Substitutions in a minibinder against a bacterial surface antigen domain-containing protein

Target, a bacterial surface antigen domain-containing protein: MAYRRSPIANSCLVLLLAGCTTLKSPPLYKSMTPEDVTLANQALDSALETQPSGQGSTWLNPQNNHSGSVTPTRTFRRQDGTYCRDYLETLAINGRYQQWRDTACRAADTRWIPVR

Starting minibinder, 67 residues: RKFWARFYYLLMSGNKERIIAYIRNYLAEEDPEMAESLIKNIEGMSDKEVAAYLLDYFDKMEEEDDQ

In silico complex, binder last:
């Protein structure tokens, strides 16, 4: 097998095998559709408004089988009295999985707004 | 910066009221001149126009920071 004779295919293989190359995979959240975003925002508001820390809300988009979750992890108040919650969010799209931690604070209209 | 995922969702949602609330309550704490300018620019836009404008605006800022 001529490993270096197909520069197009070999370049991709070398990049993956070498482990020294810079991988430029876009963040998974940029692959979300608008409906995915709607479901994820509903799960955020539901989880942060109603769930105790350690328990989360999940969502599934049946059109594309994308899914995710929001799990509050800590609750605190800012000096102005605003309630805020740290949370763990997960996203699963096309066999890829990512998770991250973030913080949101409760607006006066019961919606949760990201703050960092 | 490393926590931009939720902000991206907010912009993509096209919910002008939530976007304005974010700008007024949190972005203005870091950069009040930018916050005021953004609110002024989007005030007359539809929900779809707001989302497109801000997504483009902040994507361009990320490209410049990578330079």
């Amino acid at each position: 097998m001529a490993y270096r004779r197909s520069p197009i295919a070999n370049s991709c293989l070398v990049l993956l095998l070498a482990g020294c190359t810079t991988l430029k995979s876009p963040p998974l959240y940029k692959s979300m559709t608008p409906e995915d975003v709607t479901l994820a925002n509903q799960a955020l508001d539901s989880a942060l408004e109603t769930q105790p820390s350690g328990q989360g809300s999940t969502w599934l988009n049946p059109q594309n089988n994308h899914s995710g979750s929001v799990t509050p992890t800590r609750t605190f108040r800012r000096q102005d009295g605003t309630y805020c919650r740290d949370y763990l969010e997960t996203l699963a799209i096309n066999g890829r999985y990512q998770q991250w931690r973030d913080t949101a604070c409760r607006a006066a209209d019961t919606r949760w707004i990201p703050v960092r | 910066r490393k926590f931009w995922a939720r902000f991206y969702y907010l912009l993509m949602s096209g919910n002008k009221e939530r976007i304005i609330a974010y700008i007024r309550n949190y972005l203005a704490e870091e950069d009040p001149e930018m916050a005021e300018s953004l609110i002024k620019n989007i005030e007359g836009m539809s929900d779809k126009e707001v989302a497109a404008y801000l997504l483009d605006y902040f994507d361009k800022m990320e490209e410049e920071d990578d330079q």

The site on the target combined nonpolar and aromatic side chains, including Y29, M32, V37, W100, I113, P114 and V115, with acidic residues (D45, D80, E89, D102, D109) and basic ones (K30, R78, R111, R116). All structures and binding effects described here were computed, not measured. Each mutant was made from the running best, initially the starting design, and compared with it; substitutions always refer to the binder.

R6->M/Y9->V was predicted to make the binder looser than the running best. Both positions lay in the first helix, which lost a positive charge and an aromatic ring. Neither the starting design nor the mutant could be placed reliably on the target, so contacts offered no explanation.

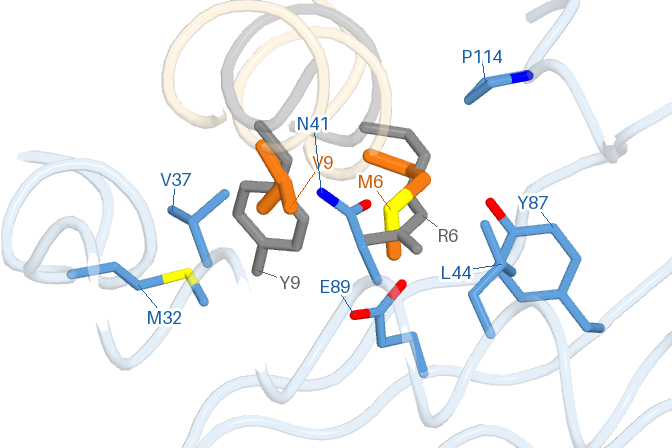
R6->M/Y9->V near target V37, N41, E89 and P114, with old side chains in gray, new ones in orange and target residues in blue. Here and below, any dashes link polar atoms that lie close in one sampled model; the text follows the consensus of the predictions, so the two can differ.

F3->I/E62->L produced looser predicted binding than the running best. It put a branched aliphatic side chain in the binder's N-terminal loop and removed a negative charge from its fourth helix. The binding mode remained uncertain, and the effects of the two substitutions could not be separated.

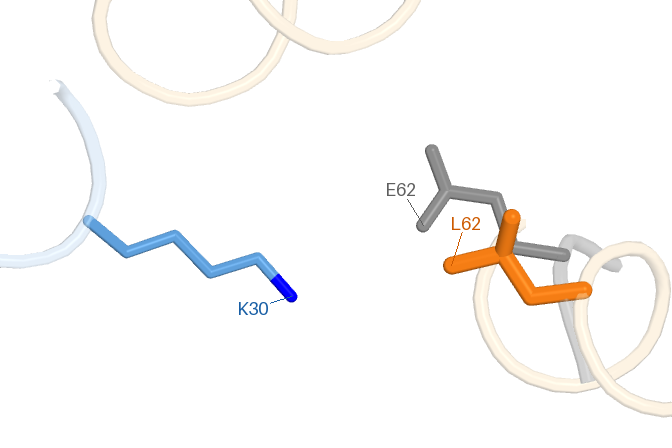
E62->L shown with target K30.

The computed effect of R6->L was about neutral for binding. Exchanging arginine for a bulky hydrophobic residue in the first helix still gave no dependable model of the complex, suggesting that removing the charge was not enough to help.

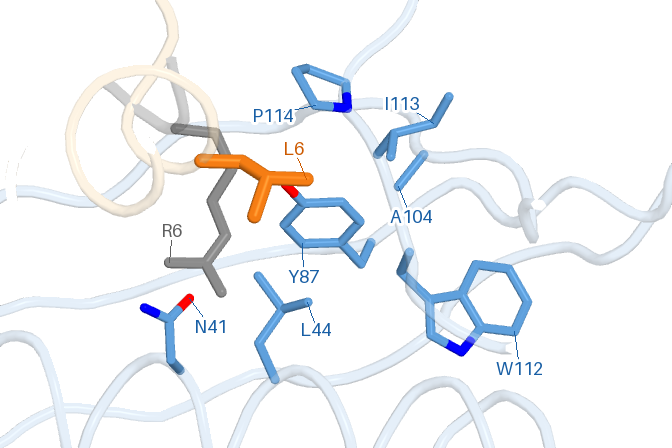
R6->L shown with target N41, L44, Y87, W112 and P114.

Predicted binding under M12->V/E29->R was impaired. The mutant shortened a nonpolar side chain in the first helix and reversed a charge in the second. Valine generally suits helices less well than methionine, but without a settled binding mode the loss could not be traced to either change.

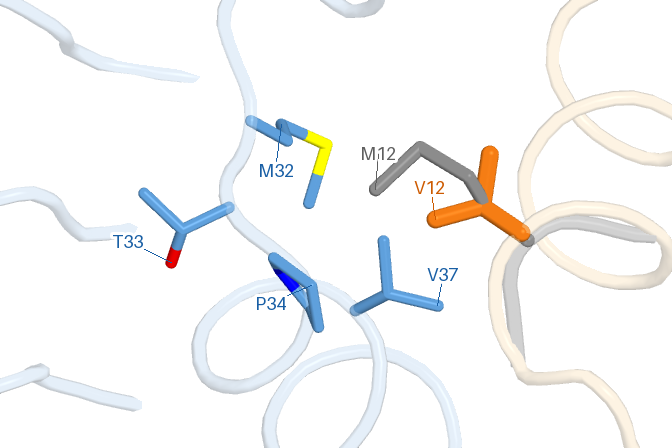
M12->V shown with target M32, T33, P34 and V37.

D59->E gave a binder predicted to be on par with the running best. The substitution kept the negative charge in the fourth helix and lengthened the side chain by a methylene group. The binder's placement on the target stayed unresolved, and the change was not kept.

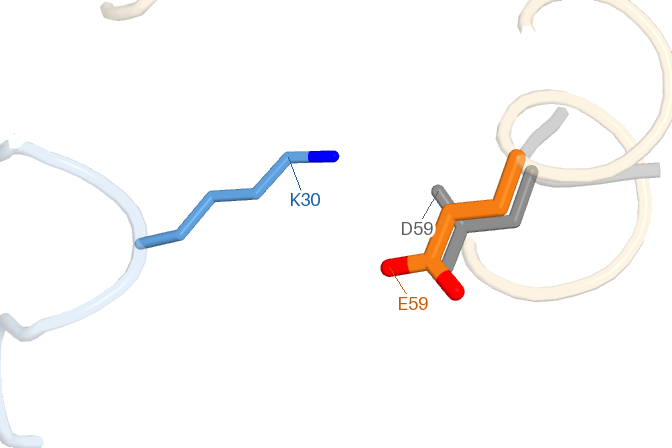
D59->E shown with target K30.

Y9->A lowered the predicted affinity. Here the first-helix tyrosine was replaced on its own, and the result agreed with that of the earlier mutant carrying valine there. Both suggested that binder position 9 needed a longer or hydrogen-bonding side chain, although there were no reliable contacts to confirm this.

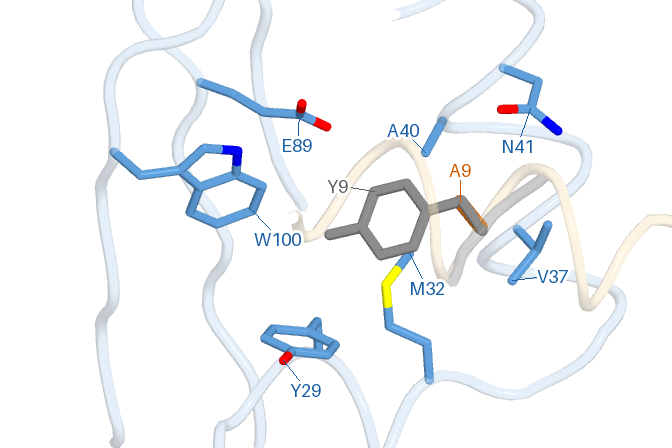
Y9->A shown with target M32, V37, A40, N41 and E89.

R6->G was predicted to make the binder tighter, and this mutant became the running best. The complex now had a well-defined arrangement, in which binder G6 only grazed target D102 and P114. Glycine usually destabilizes a helix and added little contact of its own. Since leucine had not helped here, the likely benefit was room: without a side chain at this position, the first helix could lie close against the target.

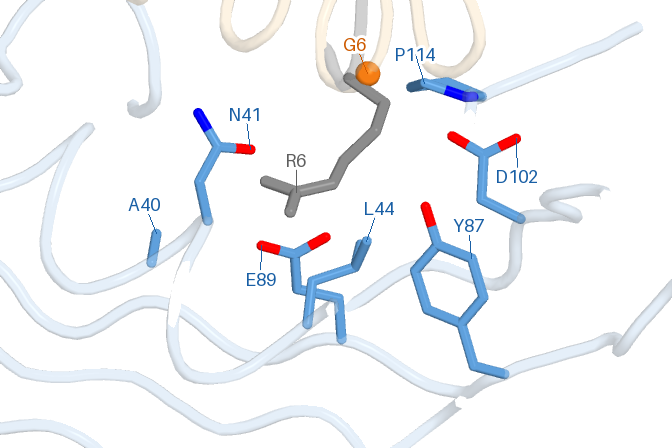
R6->G shown with target N41, Y87, E89, D102 and P114.

F3->M/N15->D produced tighter modelled binding, and both loop substitutions were carried forward. Binder F3 had only brushed target R116, whereas M3 packed against target Y29. Binder N15 had made marginal contact with target R111, and the negatively charged D15 formed a salt bridge with it. Binder W4 also gained packing against target P114. Either the flexible nonpolar side chain or the new charge pair could have accounted for the gain.

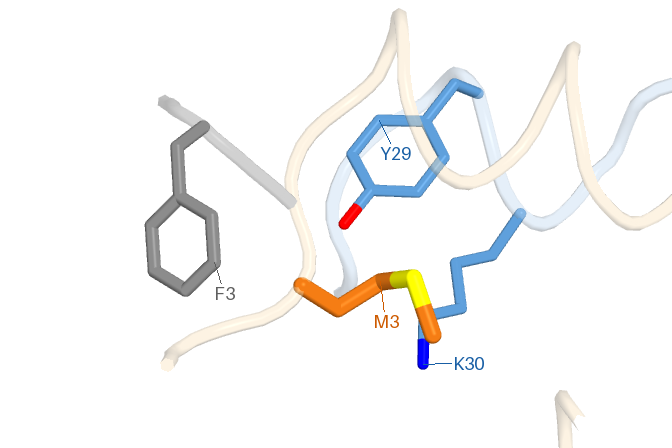
F3->M shown with target Y29 and K30, with the earlier binder superimposed on the mutant's pose.

The computed effect of W4->E/A5->P/D56->E was unfavorable for binding. Binder W4 had rested on target P114, V115 and R116; E4 exchanged this packing for a salt bridge with R116 and lay near the like charge of target D102. Binder P5 kept the alanine's contacts with target Y29 and W100 and added E89, while binder position 56 stayed off the interface. Elsewhere, binder R18 left target I113 and paired with D109, and binder Y22 reached target V115. Loss of the indole ring was a plausible cause, though not an isolated one.

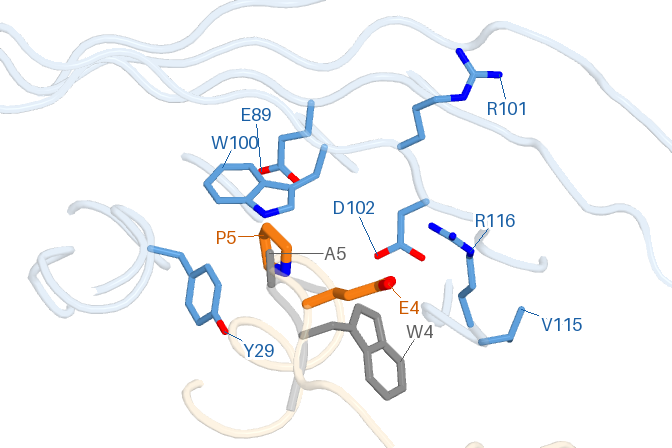
W4->E/A5->P shown with target Y29, E89, W100, D102 and R116.

Predicted binding under N25->K was improved, and the substitution was retained. Binder N25, in the second helix, had scarcely reached target R78. The longer, positively charged lysine formed a salt bridge with target D80. It also lay close to the positive charge of R78, but the attraction apparently outweighed that repulsion.

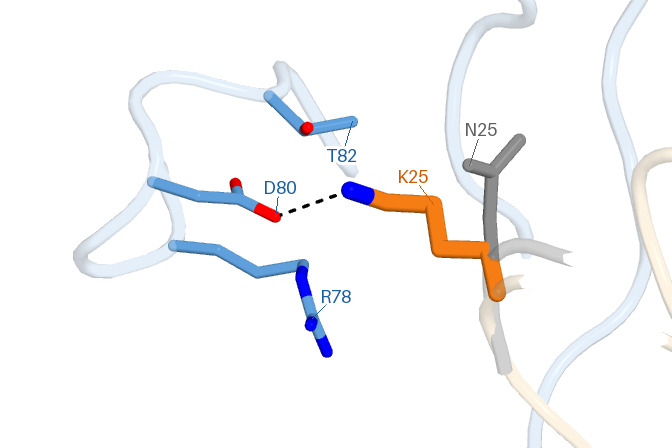
N25->K shown with target R78, D80 and T82.

W4->G gave a binder predicted to be far poorer than the running best. The tryptophan's packing against target P114, V115 and R116 gave way to glancing contact with target Y29, D102 and R116. Binder M3 also lost its packing against target Y29, and binder Y9 its backbone hydrogen bond to target N41. This single substitution suggested that the large ring both covered target surface and held neighboring binder residues in place.

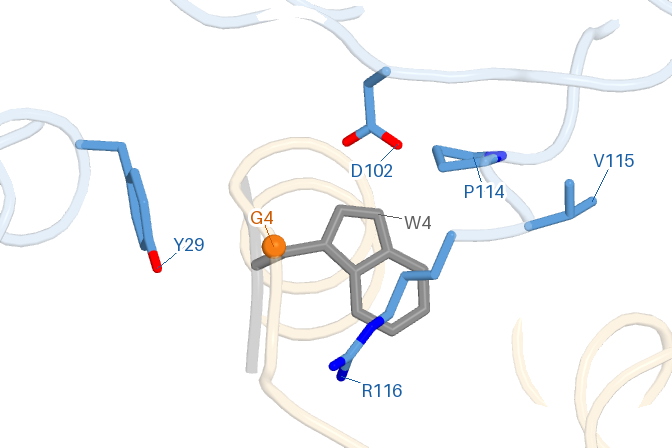
W4->G shown with target Y29, D102, P114, V115 and R116.

R1->Q/Y9->R/D59->E raised the predicted affinity, and all three substitutions entered the running best. Binder Y9 had packed against target M32, V37, A40 and E89, with hydrogen bonds to N41 and E89. Binder R9 kept the packing with M32 and V37, hydrogen-bonded to N41 and formed a salt bridge with E89. Its long aliphatic stem and charged tip plausibly suited this mix of nonpolar and acidic surface.

Binder position 1 had no lasting target contact in either form, and E59 lacked the salt bridge that D59 had made with target K30. Around target R78, binder Y26 gained a hydrogen bond, binder K25 was no longer close, and binder E29 lost its salt bridge; Y26 also left target I113. The new arginine was the likeliest contributor, but it was not tested alone.

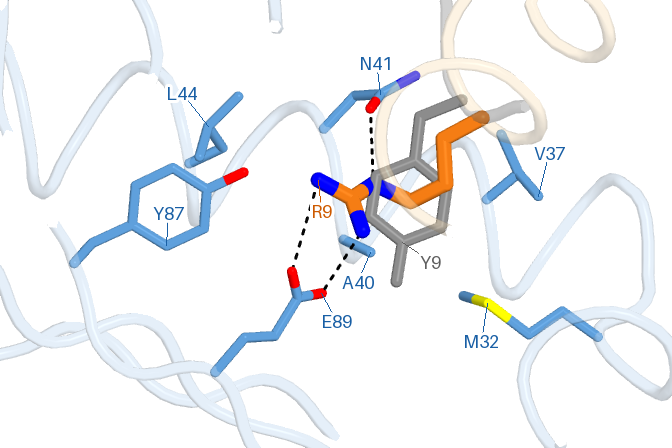
Y9->R shown with target M32, V37, A40, N41 and E89.

A21->E was predicted to make the binder tighter and was carried forward. In the second helix, alanine had hardly met target I113, whereas glutamate packed against target A107 and I113. It formed no salt bridge, so reach probably mattered more than charge. Binder Y26 exchanged its hydrogen bond to target R78 for packing against R78 and I113, and binder E29 recovered its salt bridge with R78.

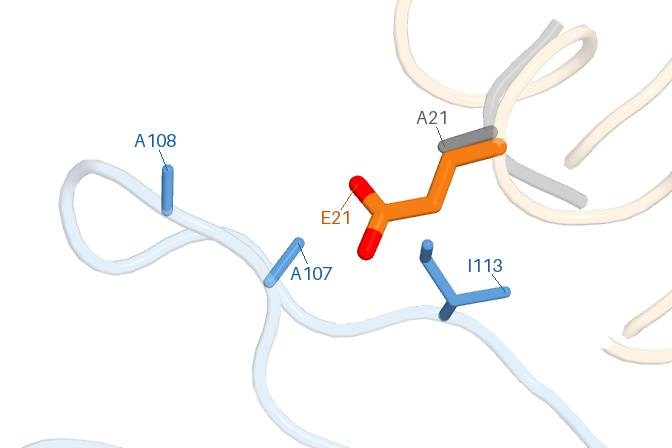
A21->E shown with target A107, A108 and I113.

R18->W produced modelled binding roughly equivalent to that of the running best and was not adopted. Binder R18, in the second helix, had formed a salt bridge with target D45, hydrogen-bonded to the backbone of target W112 and packed against target R111 and I113. Tryptophan instead lay against target A107, A108 and R111, while binder E21 lost its contact with A107. The new packing and relief of repulsion with R111 may have offset the lost polar bonds.

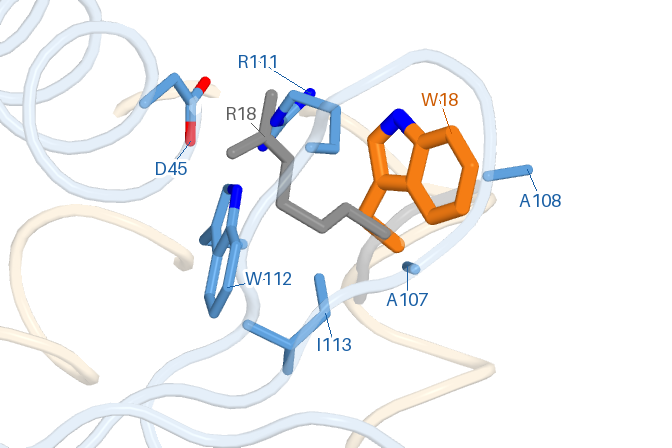
R18->W shown with target D45, A107, A108, R111, W112 and I113.

The computed effect of L10->Y/S13->I/Y26->W was strongly unfavorable for binding. In the binder's first helix, Y10 kept the leucine's contact with target P114 and added I113, and I13 packed against target V37, which serine had only skimmed. In the second, W26 retained target R78, C105 and V115 but lost I113. These local changes did not explain so large a drop. Although binder Y22 gained contact with target P114, binder M3 and W4 lost packing with target Y29 and P114, respectively, and binder R9 lost a backbone hydrogen bond to target N41. The combined bulk may have unseated the first helix.

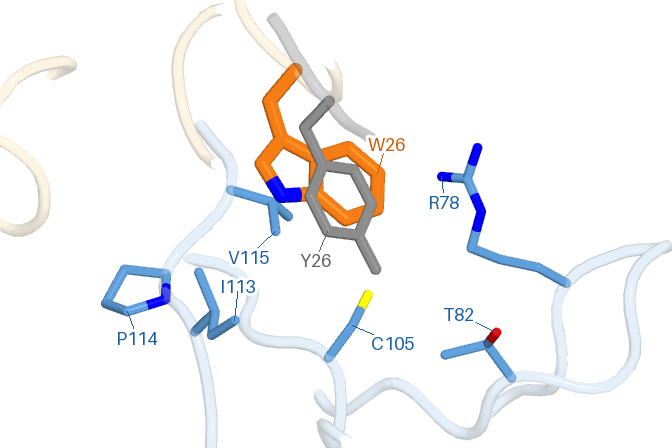
Y26->W shown with target R78, C105, I113 and V115.

Predicted binding under W4->D was severely impaired. Aspartate lost the packing against target P114, V115 and R116 and placed a negative charge near target D102, while binder Y26 came away from target I113. Unlike the glutamate tried earlier in this loop, the shorter acid made no compensating salt bridge with R116, which may partly explain the larger penalty.

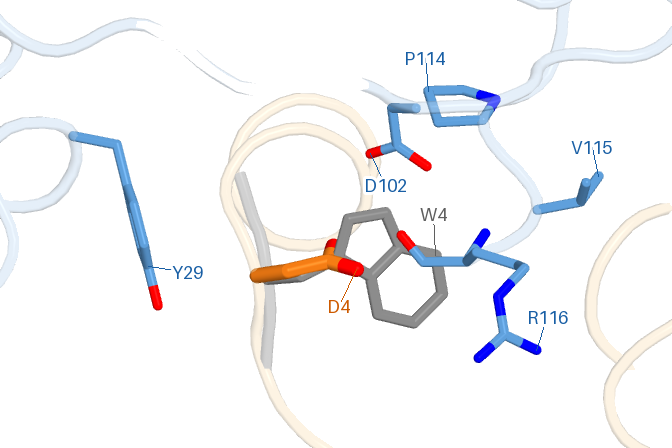
W4->D shown with target D102, P114, V115 and R116.

W4->L gave a binder predicted to be poorer than the running best, though by less than with glycine or aspartate. Leucine packed against target D102 and R116 but not P114 or V115. Binder M3 lost its packing with target Y29, and binder R9 its backbone hydrogen bond to target N41. Binder Y22 gained contact with target V115 and binder E17 moved clear of the like charge of target D109, without making up the difference. A medium-sized hydrophobic residue thus seemed only a partial replacement for the indole.

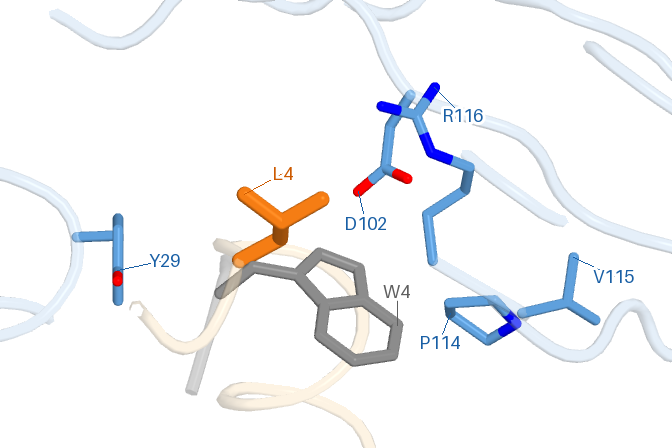
W4->L shown with target D102, P114, V115 and R116.

R9->N/D15->Y/E21->A sharply lowered the predicted affinity, and the mutant could no longer be positioned reliably on the target. It removed the side chains that had formed salt bridges with target E89 and R111, along with the one that had packed against target A107 and I113. The result was consistent with these contacts mattering together but did not reveal their individual shares.

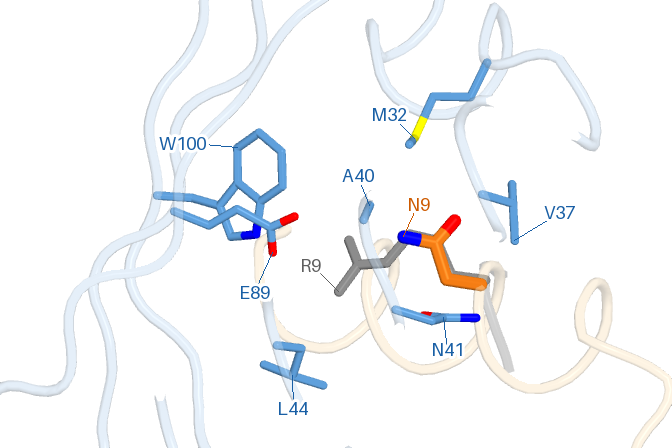
R9->N shown with target M32, V37, N41 and E89, with the mutant superimposed on the earlier design's pose.

The best design overall carried R1->Q/F3->M/R6->G/Y9->R/N15->D/A21->E/N25->K/D59->E. It had a confidently modelled interface and was predicted to bind far better than the starting design.

Final sequence: QKMWAGFYRLLMSGDKERIIEYIRKYLAEEDPEMAESLIKNIEGMSDKEVAAYLLDYFEKMEEEDDQ

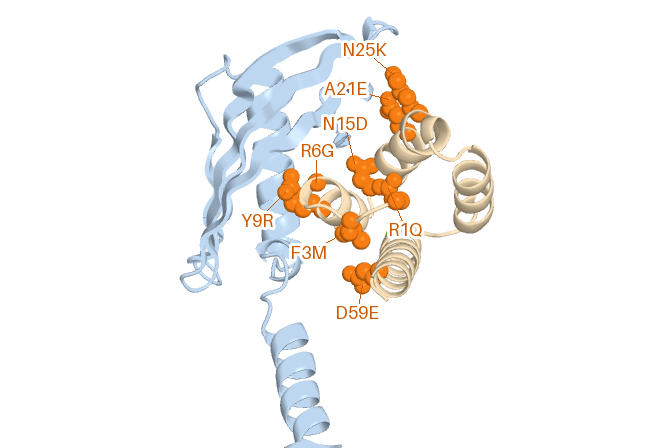
The final complex, with the target in pale blue, the binder in pale orange and side chains that differ from the start as orange spheres.

Against this target, the predictions favored an interface carried by the binder's N-terminal loop and first two helices. Single substitutions supported tryptophan at binder position 4 to cover target P114, V115 and R116, glycine at 6, a longer side chain such as glutamate at 21 to reach target A107 and I113, and lysine at 25 to pair with target D80. Combined substitutions gave less direct support for methionine at 3 against target Y29, arginine at 9 to span target M32 and V37 and pair with E89, and aspartate at 15 opposite target R111. Binder A5, Y8, L10, M12, Y22 and Y26 supplied further nonpolar and aromatic packing, and position 18 accepted either arginine or tryptophan. The predictions disfavored smaller or acidic residues at binder position 4, bulky ones at 6, short ones at 9, and enlarging positions 10, 13 and 26 together.